Substitutions in a Minibinder Directed at a PRC-Barrel Protein

The target was a PRC-barrel domain-containing protein from unclassified Candidatus Rokubacteria.

Target sequence: MMVVDSGDTVVGNVTGFTFDGSQRVLPAVVLERNGQRVGLLVHPDRFEGSGPSLAYESLDCTGQAWLNGPFVTLILPGTIEGPGQTVYIPDLSATPGLVTAQSLLQMGRCFTFQFDVSPAVPALPLVDLDTVFTPPFRLK

Starting minibinder: HKKITEEEIVKVIKLIFKKVPDKEEAIKIGKNVIKLLVNNGYDDEESKELKKKGFKILEEDEN

Predicted starting complex, target first:
């Protein structure tokens, strides 16, 4: 069983299912790109990542994005943000550290407040999903 | 590095509801943000209780 896009392009094999807040059952897939793996939930018209919000040292969610590194790496997480559904993954080659963030990006919205991310690693852009897949998505 | 306080979580929840008019969307955002703010590699009882309090406050502010 696999997820395909509108043109029958394979997104990935179904690894499981989860419920969203609307009682819908969502397929989970592992996407592989450039030797990197990320777990994604597939909605009928978009993707959802399991990773944490993107943290920024700027006030306006610009510049280097940061993720909570060790916690995120235990579950193949990816964070999806931005208008093209950019997948961000933790930089596992980086030494985790403390980052004092001043903004946070979640579901396309930038929130300005100060908080610590510890341990933090850089968030790396992996792929813009809208350049690869075209909804609607379906099981095949 | 210091742990986030309940008062700081309440401030962030208020900020989220002020900026996000759709209540269901605000709750989704808030749950992810609370997980990030409370999760510093610790899974102790204090952190678990703070996370539960944050989720409860988030659900109550919907109403």
């Amino acid at each position: 069983m696999m997820v395909v896009d509108s043109g029958d392009t394979v997104v990935g094999n179904v690894t499981g299912f989860t419920f969203d807040g609307s009682q819908r059952v969502l397929p989970a897939v592992v996407l592989e790109r450039n030797g990197q793996r990320v777990g994604l939930l597939v909605h009928p018209d978009r993707f959802e990542g399991s990773g944490p919000s993107l943290a920024y040292e700027s006030l306006d969610c610009t510049g280097q994005a940061w993720l909570n590194g060790p916690f995120v790496t235990l579950i193949l997480p990816g964070t999806i943000e931005g208008p093209g559904q950019t997948v961000y993954i933790p930089d596992l080659s980086a030494t985790p550290g403390l980052v004092t963030a001043q903004s946070l990006l979640q579901m396309g919205r930038c929130f300005t407040f100060q908080f610590d991310v510890s341990p933090a690693v850089p968030a790396l852009p992996l792929v813009d999903l809208d350049t690869v897949f075209t909804p609607p998505f379906r099981l095949k | 590095h210091k742990k986030i306080t309940e008062e700081e979580i309440v401030k962030v929840i208020k900020l989220i509801f002020k900026k996000v008019p759709d209540k269901e969307e605000a709750i989704k955002i808030g749950k992810n943000v609370i997980k990030l703010l409370v999760n510093n590699g610790y899974d102790d009882e204090e952190s678990k209780e703070l996370k539960k309090k944050g989720f409860k406050i988030l659900e109550e502010d919907e109403n």

All structures and outcomes described here were computed, and none was measured.

The first mutant, K2I/V20E/E25K, was expected to be a much weaker binder than the starting design. No reliable complex was predicted. Binder V20 had rested against target R109 and F111, while E25 formed a salt bridge with R109. Placing a charge beside the aromatic ring and a lysine opposite the arginine probably disrupted this patch.

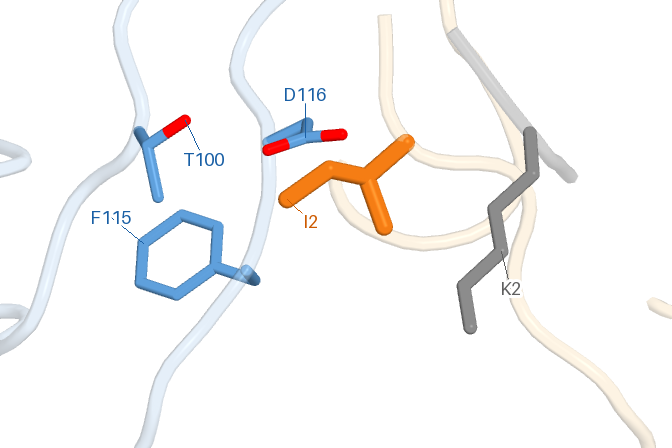
K2I overlaid on the earlier pose near target T100, F115 and D116, with the old side chain gray, the new one orange and target residues blue. Dashes in these pictures mark polar contacts in a single prediction; the discussion ignores those that don't recur across predictions.

P21E/K28E left predicted affinity essentially unchanged. Position 28, in the second helix, kept its contact with target M107 and no longer placed a positive charge near target R46. Binder K19, however, lost a backbone hydrogen bond to target R109. The starting design remained the incumbent, the best design so far.

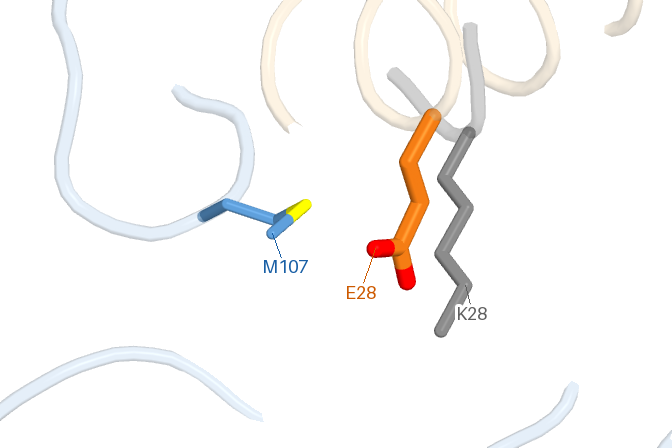
K28E beside target M107.

E24D/L36I/N39L was expected to reduce affinity sharply, and gave no dependable pose. Of these second-helix residues, only L36 had made substantial contact, with target N68 and F115. Isoleucine branches closer to the backbone and may have fitted there less well.

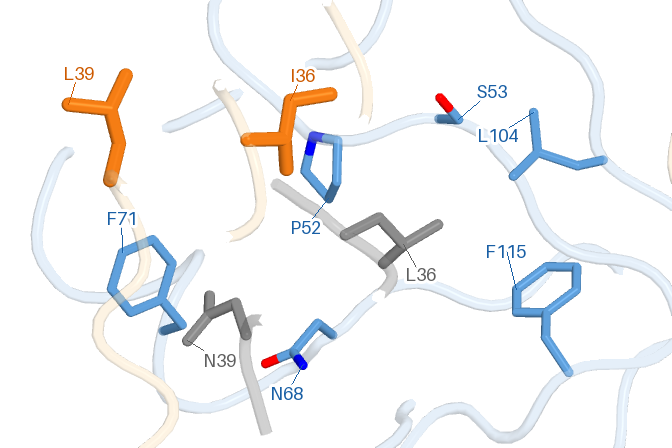
L36I and N39L overlaid on the earlier pose, with target P52, S53, N68, L104 and F115.

L36F/K48E was expected to enhance affinity and became the incumbent. The phenylalanine retained the leucine's partners, reached target P52, S53, L104 and V117, and made a backbone hydrogen bond to N68. Since position 48, in the third helix, had no persistent target contact, fuller occupation of this largely nonpolar pocket was the likelier explanation.

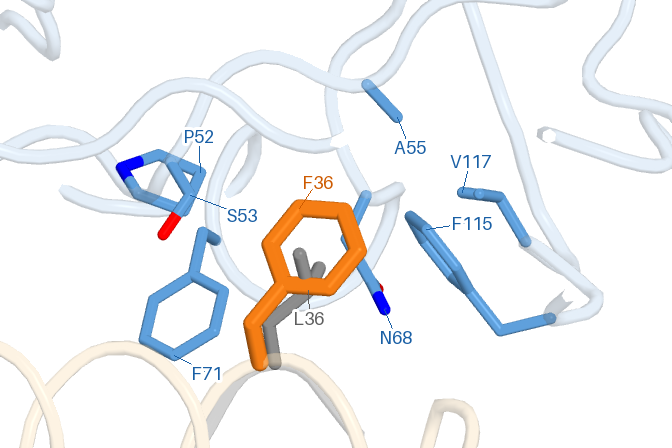
L36F among target P52, S53, N68, F115 and V117.

With L15F/K28H/F36Y, a much weaker binder was expected, and the model found no convincing complex. Binder L15, in the first helix, had lain against target F111 and F113, where a ring might have been too bulky. The tyrosine also brought a hydroxyl into the pocket at position 36, where it may have lacked a partner.

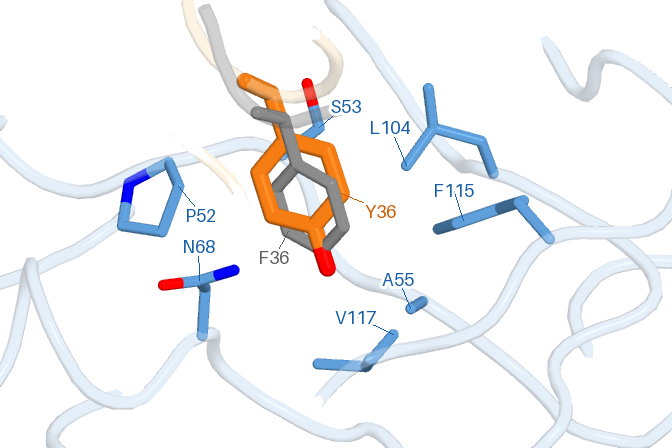
F36Y among target P52, S53, N68, L104 and F115.

H1N/L15I/N32P/E49K was expected to be a stronger binder, and all its substitutions were carried forward. I15 preserved the packing on target F111 and F113, P32 still met target Q106, and the terminal asparagine only grazed the target. Binder K19 regained its backbone hydrogen bond to target R109, but F36 lost its own to target N68. These contacts did not clearly explain the gain.

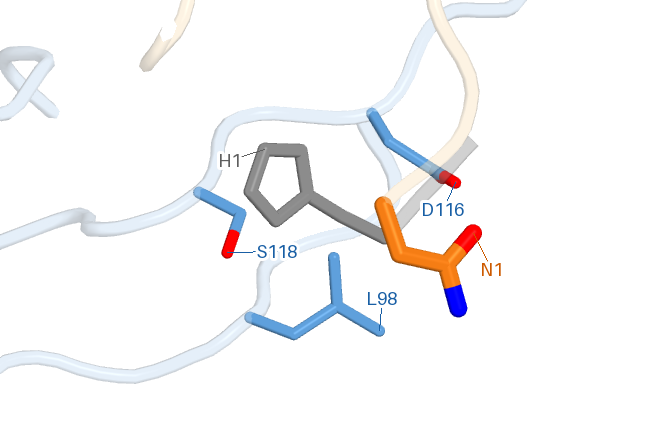
H1N near target L98, D116 and S118.

No appreciable change in affinity was expected from N1L/V33I, which was not retained. Binder L1 settled against target D116 and S118, and I33 added target F111 to the valine's partners, L104 and Q106. Meanwhile binder I15 lost contact with F111, suggesting that the packing had merely been redistributed.

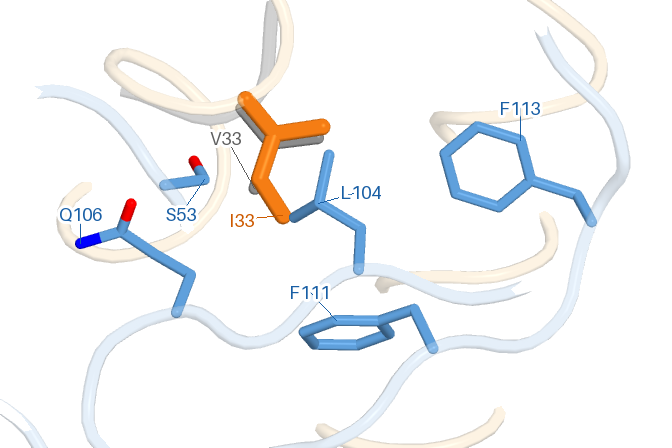
V33I with target L104, Q106, F111 and F113.

The mutant K31R/N40L/Y42G was expected to enhance affinity, and it replaced the incumbent. Binder N40 had hydrogen-bonded to the target backbone at D116 and S118. Leucine instead lay against target N68 and F115, while binder F36 withdrew from N68 and V117. Extended hydrophobic coverage of F115 plausibly outweighed the lost bonds, although positions 31 and 42, neither in steady contact, could have contributed indirectly.

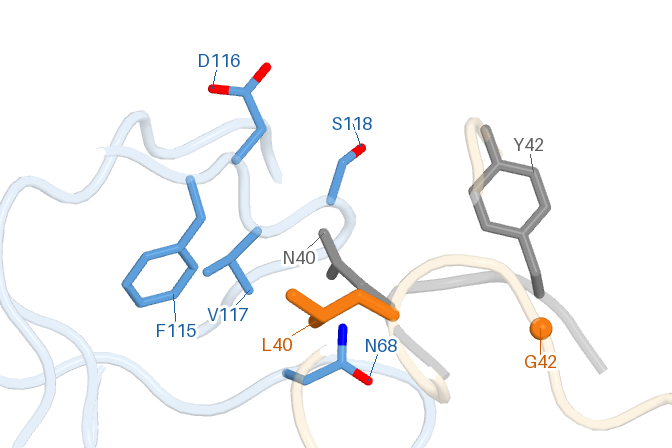
N40L and Y42G near target N68, F115, D116 and S118.

A large reduction in affinity was expected for I15Q/I29P, whose placement on the target was uncertain. Binder I29 had spanned target Q106, M107, R109 and F111. Proline would shrink that contact and could distort the second helix, while glutamine would put a polar amide against target F111 and F113.

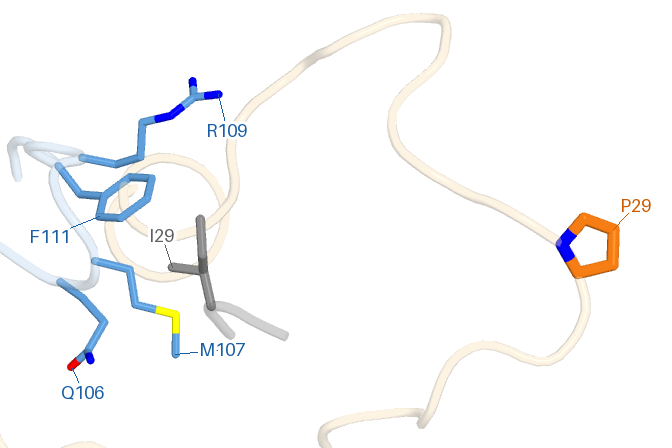
I29P overlaid on the earlier pose, with target Q106, M107, R109 and F111.

N1E/K19H/F36K/L40H was likewise expected to be a far weaker binder, with no reliable pose. In the incumbent, K19 hydrogen-bonded to the backbone of target C110 and lay along F111, a reach that histidine might not match. Charged or polar groups also replaced F36 and L40, probably a poor exchange beside target F115.

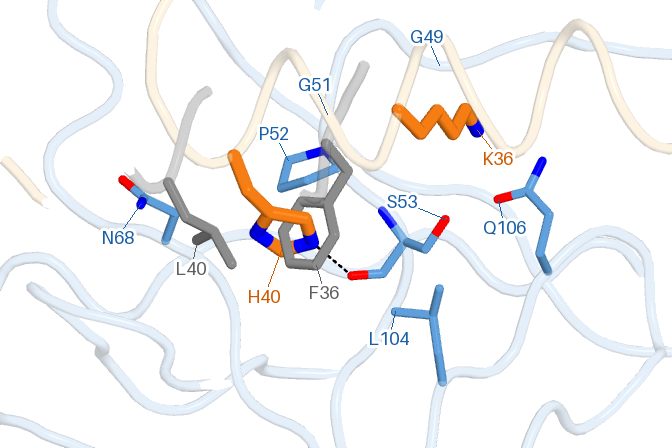
F36K and L40H near target P52, S53, N68 and L104.

E25R/I29R/F36K was expected to reduce affinity greatly and yielded no credible complex. It removed the salt bridge from binder E25 and set arginines near target R109, inviting repulsion. Lysine again displaced the ring that had occupied the pocket by target L104 and F115.

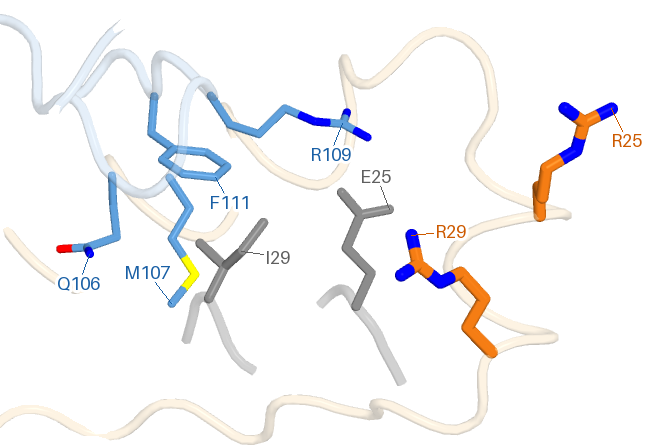
I29R and E25R overlaid on the earlier pose, with target Q106, M107, R109 and F111.

I29V/L40I, though chemically conservative, was expected to be a much weaker binder. A complex was still predicted, but the shorter V29 no longer reached target R109, and I40 kept target F115 while losing N68. Side-chain length and shape therefore seemed to matter, beyond hydrophobicity, at one or both positions.

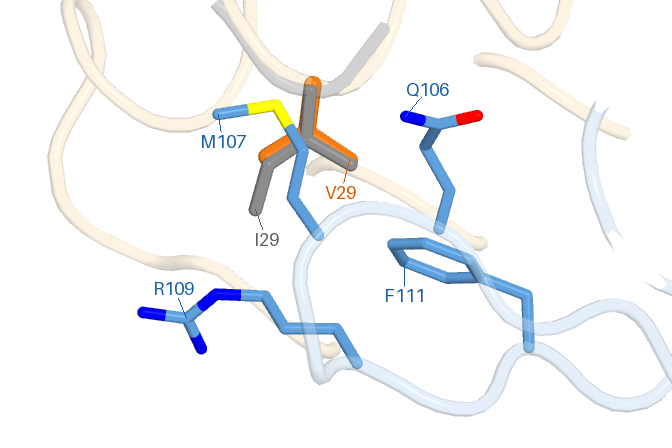
I29V beside target Q106, M107, R109 and F111.

For P32L/L37F, affinity was expected to fall steeply, and no trustworthy pose emerged. Binder P32 had touched target Q106, and L37 had rested on target F113 and F115. Both replacements were larger and may have crowded the second helix away from the target's strands.

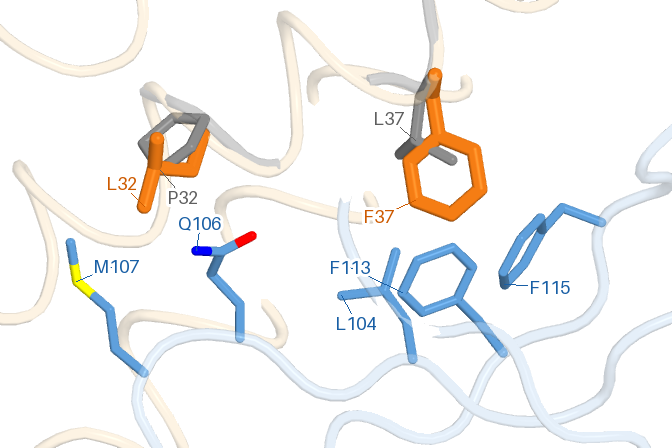
L37F and P32L overlaid on the earlier pose, with target Q106, F113 and F115.

N1T/V12M/E25D was also expected to reduce affinity substantially, leaving the binding mode unresolved. Aspartate kept the charge at position 25 but may have been too short to pair with target R109. Alternatively, methionine may have overfilled the space between binder position 12 and target F113. The hydrogen bond from N1 to the backbone of target S118 was also at risk.

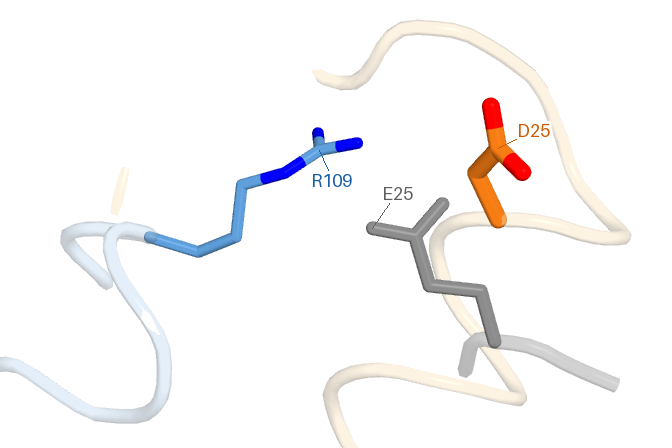
E25D overlaid on the earlier pose beside target R109.

A far weaker binder was expected from I16F/K19M/K28R/L40E, for which no dependable complex was obtained. Methionine could not reproduce the lysine's hydrogen bond to target C110, and phenylalanine added bulk where I16 had met target F111. Glutamate placed a charge by target F115. Any of these might have been responsible.

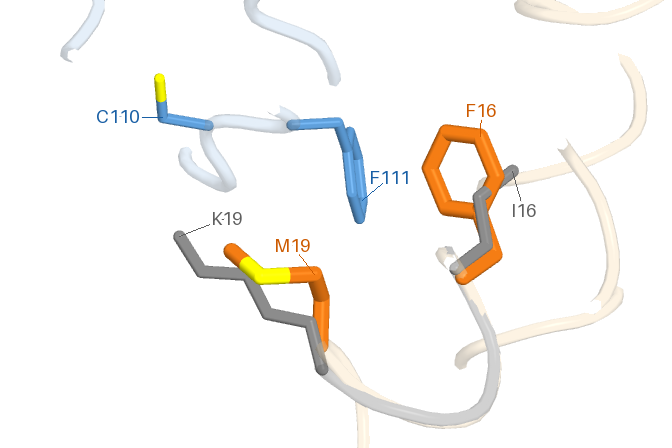
K19M and I16F overlaid on the earlier pose, with target C110 and F111.

I15V/V20A/V33I was expected to reduce affinity, though less severely. Binder V15 lost target F113, A20 lost target R109 and F111, and the E25 salt bridge disappeared. New contacts from binder P21 to R109 and I33 to F111 apparently did not compensate. Because V33I had appeared earlier in a neutral mutant, the shortened side chains were the likelier cause.

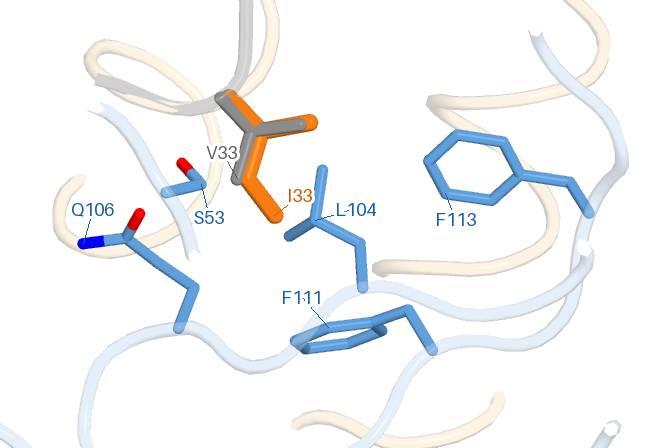
V33I among target S53, L104, Q106, F111 and F113.

P32N/L40S was expected to be a considerably weaker binder than the incumbent. The restored asparagine still touched target Q106. Binder S40 hydrogen-bonded to target N68 but left F115, and renewed contacts from binder F36 to N68 and V117 were evidently insufficient. This again suggested a preference for nonpolar packing at position 40, although the loss of proline could also have mattered.

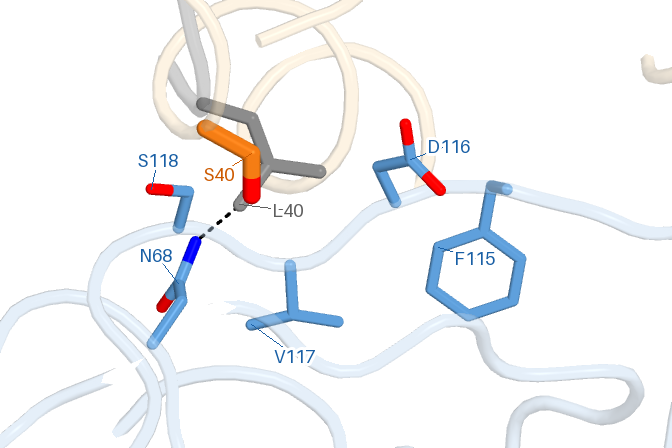
L40S near target N68 and F115.

I29Q/V33T was expected to reduce affinity markedly, and its pose could not be established. Both substitutions introduced polar groups on the contacting face of the second helix. Threonine resembles valine in shape, but its hydroxyl would be costly to bury against target L104, as would the glutamine amide against target F111.

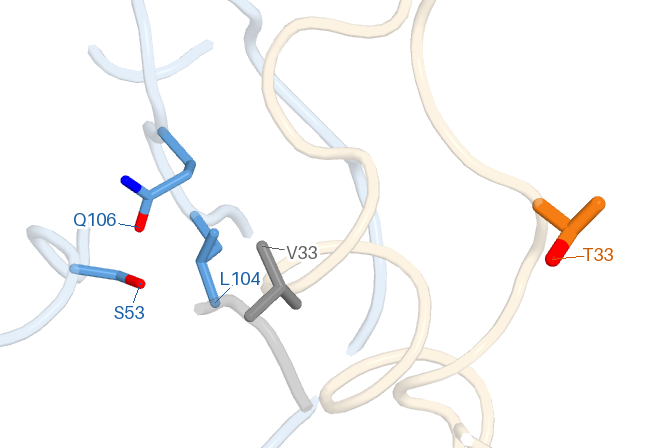
V33T overlaid on the earlier pose, with target S53, L104 and Q106.

K28R/I29A/L37I was expected to be a much weaker binder and produced no reliable complex. Alanine removed most of the side chain that had covered target Q106, M107, R109 and F111, probably leaving a gap. Isoleucine at position 37 may also have fitted target F113 and F115 less well than leucine.

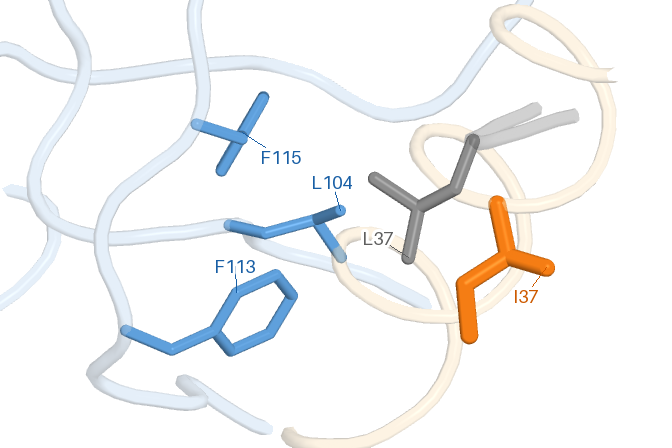
L37I overlaid on the earlier pose, with target L104, F113 and F115.

The best design overall was thus the incumbent established by K31R/N40L/Y42G, which also carried L36F/K48E and H1N/L15I/N32P/E49K. It had a confidently modelled interface and was expected to be a much stronger binder than the starting design.

Final sequence: NKKITEEEIVKVIKIIFKKVPDKEEAIKIGRPVIKFLVNLGGDDEESEKLKKKGFKILEEDEN

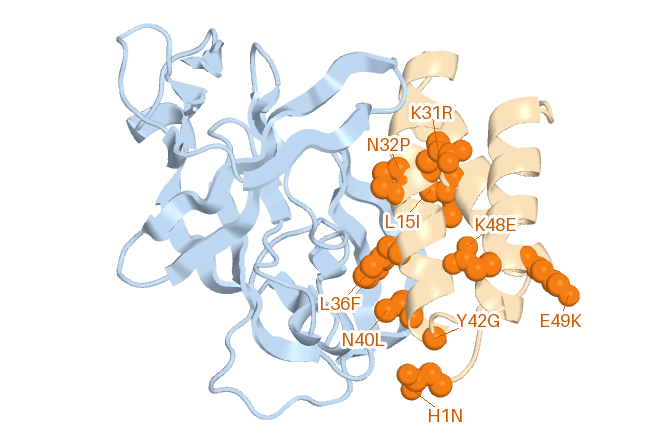
The final complex, with the target pale blue, the binder pale orange and side chains that differ from the start shown as orange spheres.

Taken together, the predictions favored a closely fitted nonpolar surface over the target strands bearing L104, F111, F113 and F115. The binder's first helix and following loop supplied aliphatic side chains at V12, I15, I16 and V20. The second helix supplied I29 across target Q106, M107, R109 and F111, valine or isoleucine at 33, phenylalanine at 36 in the pocket by target P52 and S53, and leucines at 37 and 40 against target F115. The favored polar anchors were binder E25, paired with target R109, and binder K19, bonded to the backbone of target C110.

The predictions disfavored charged or polar groups within the nonpolar surface, positive charge facing target R109, shorter side chains at binder positions 15, 20, 25 and 29, and added bulk at 12, 15, 16 and 37. Even exchanging leucine for isoleucine at 36, 37 or 40 accompanied large predicted losses. Because every mutant combined several substitutions, each of these positional preferences remained an inference.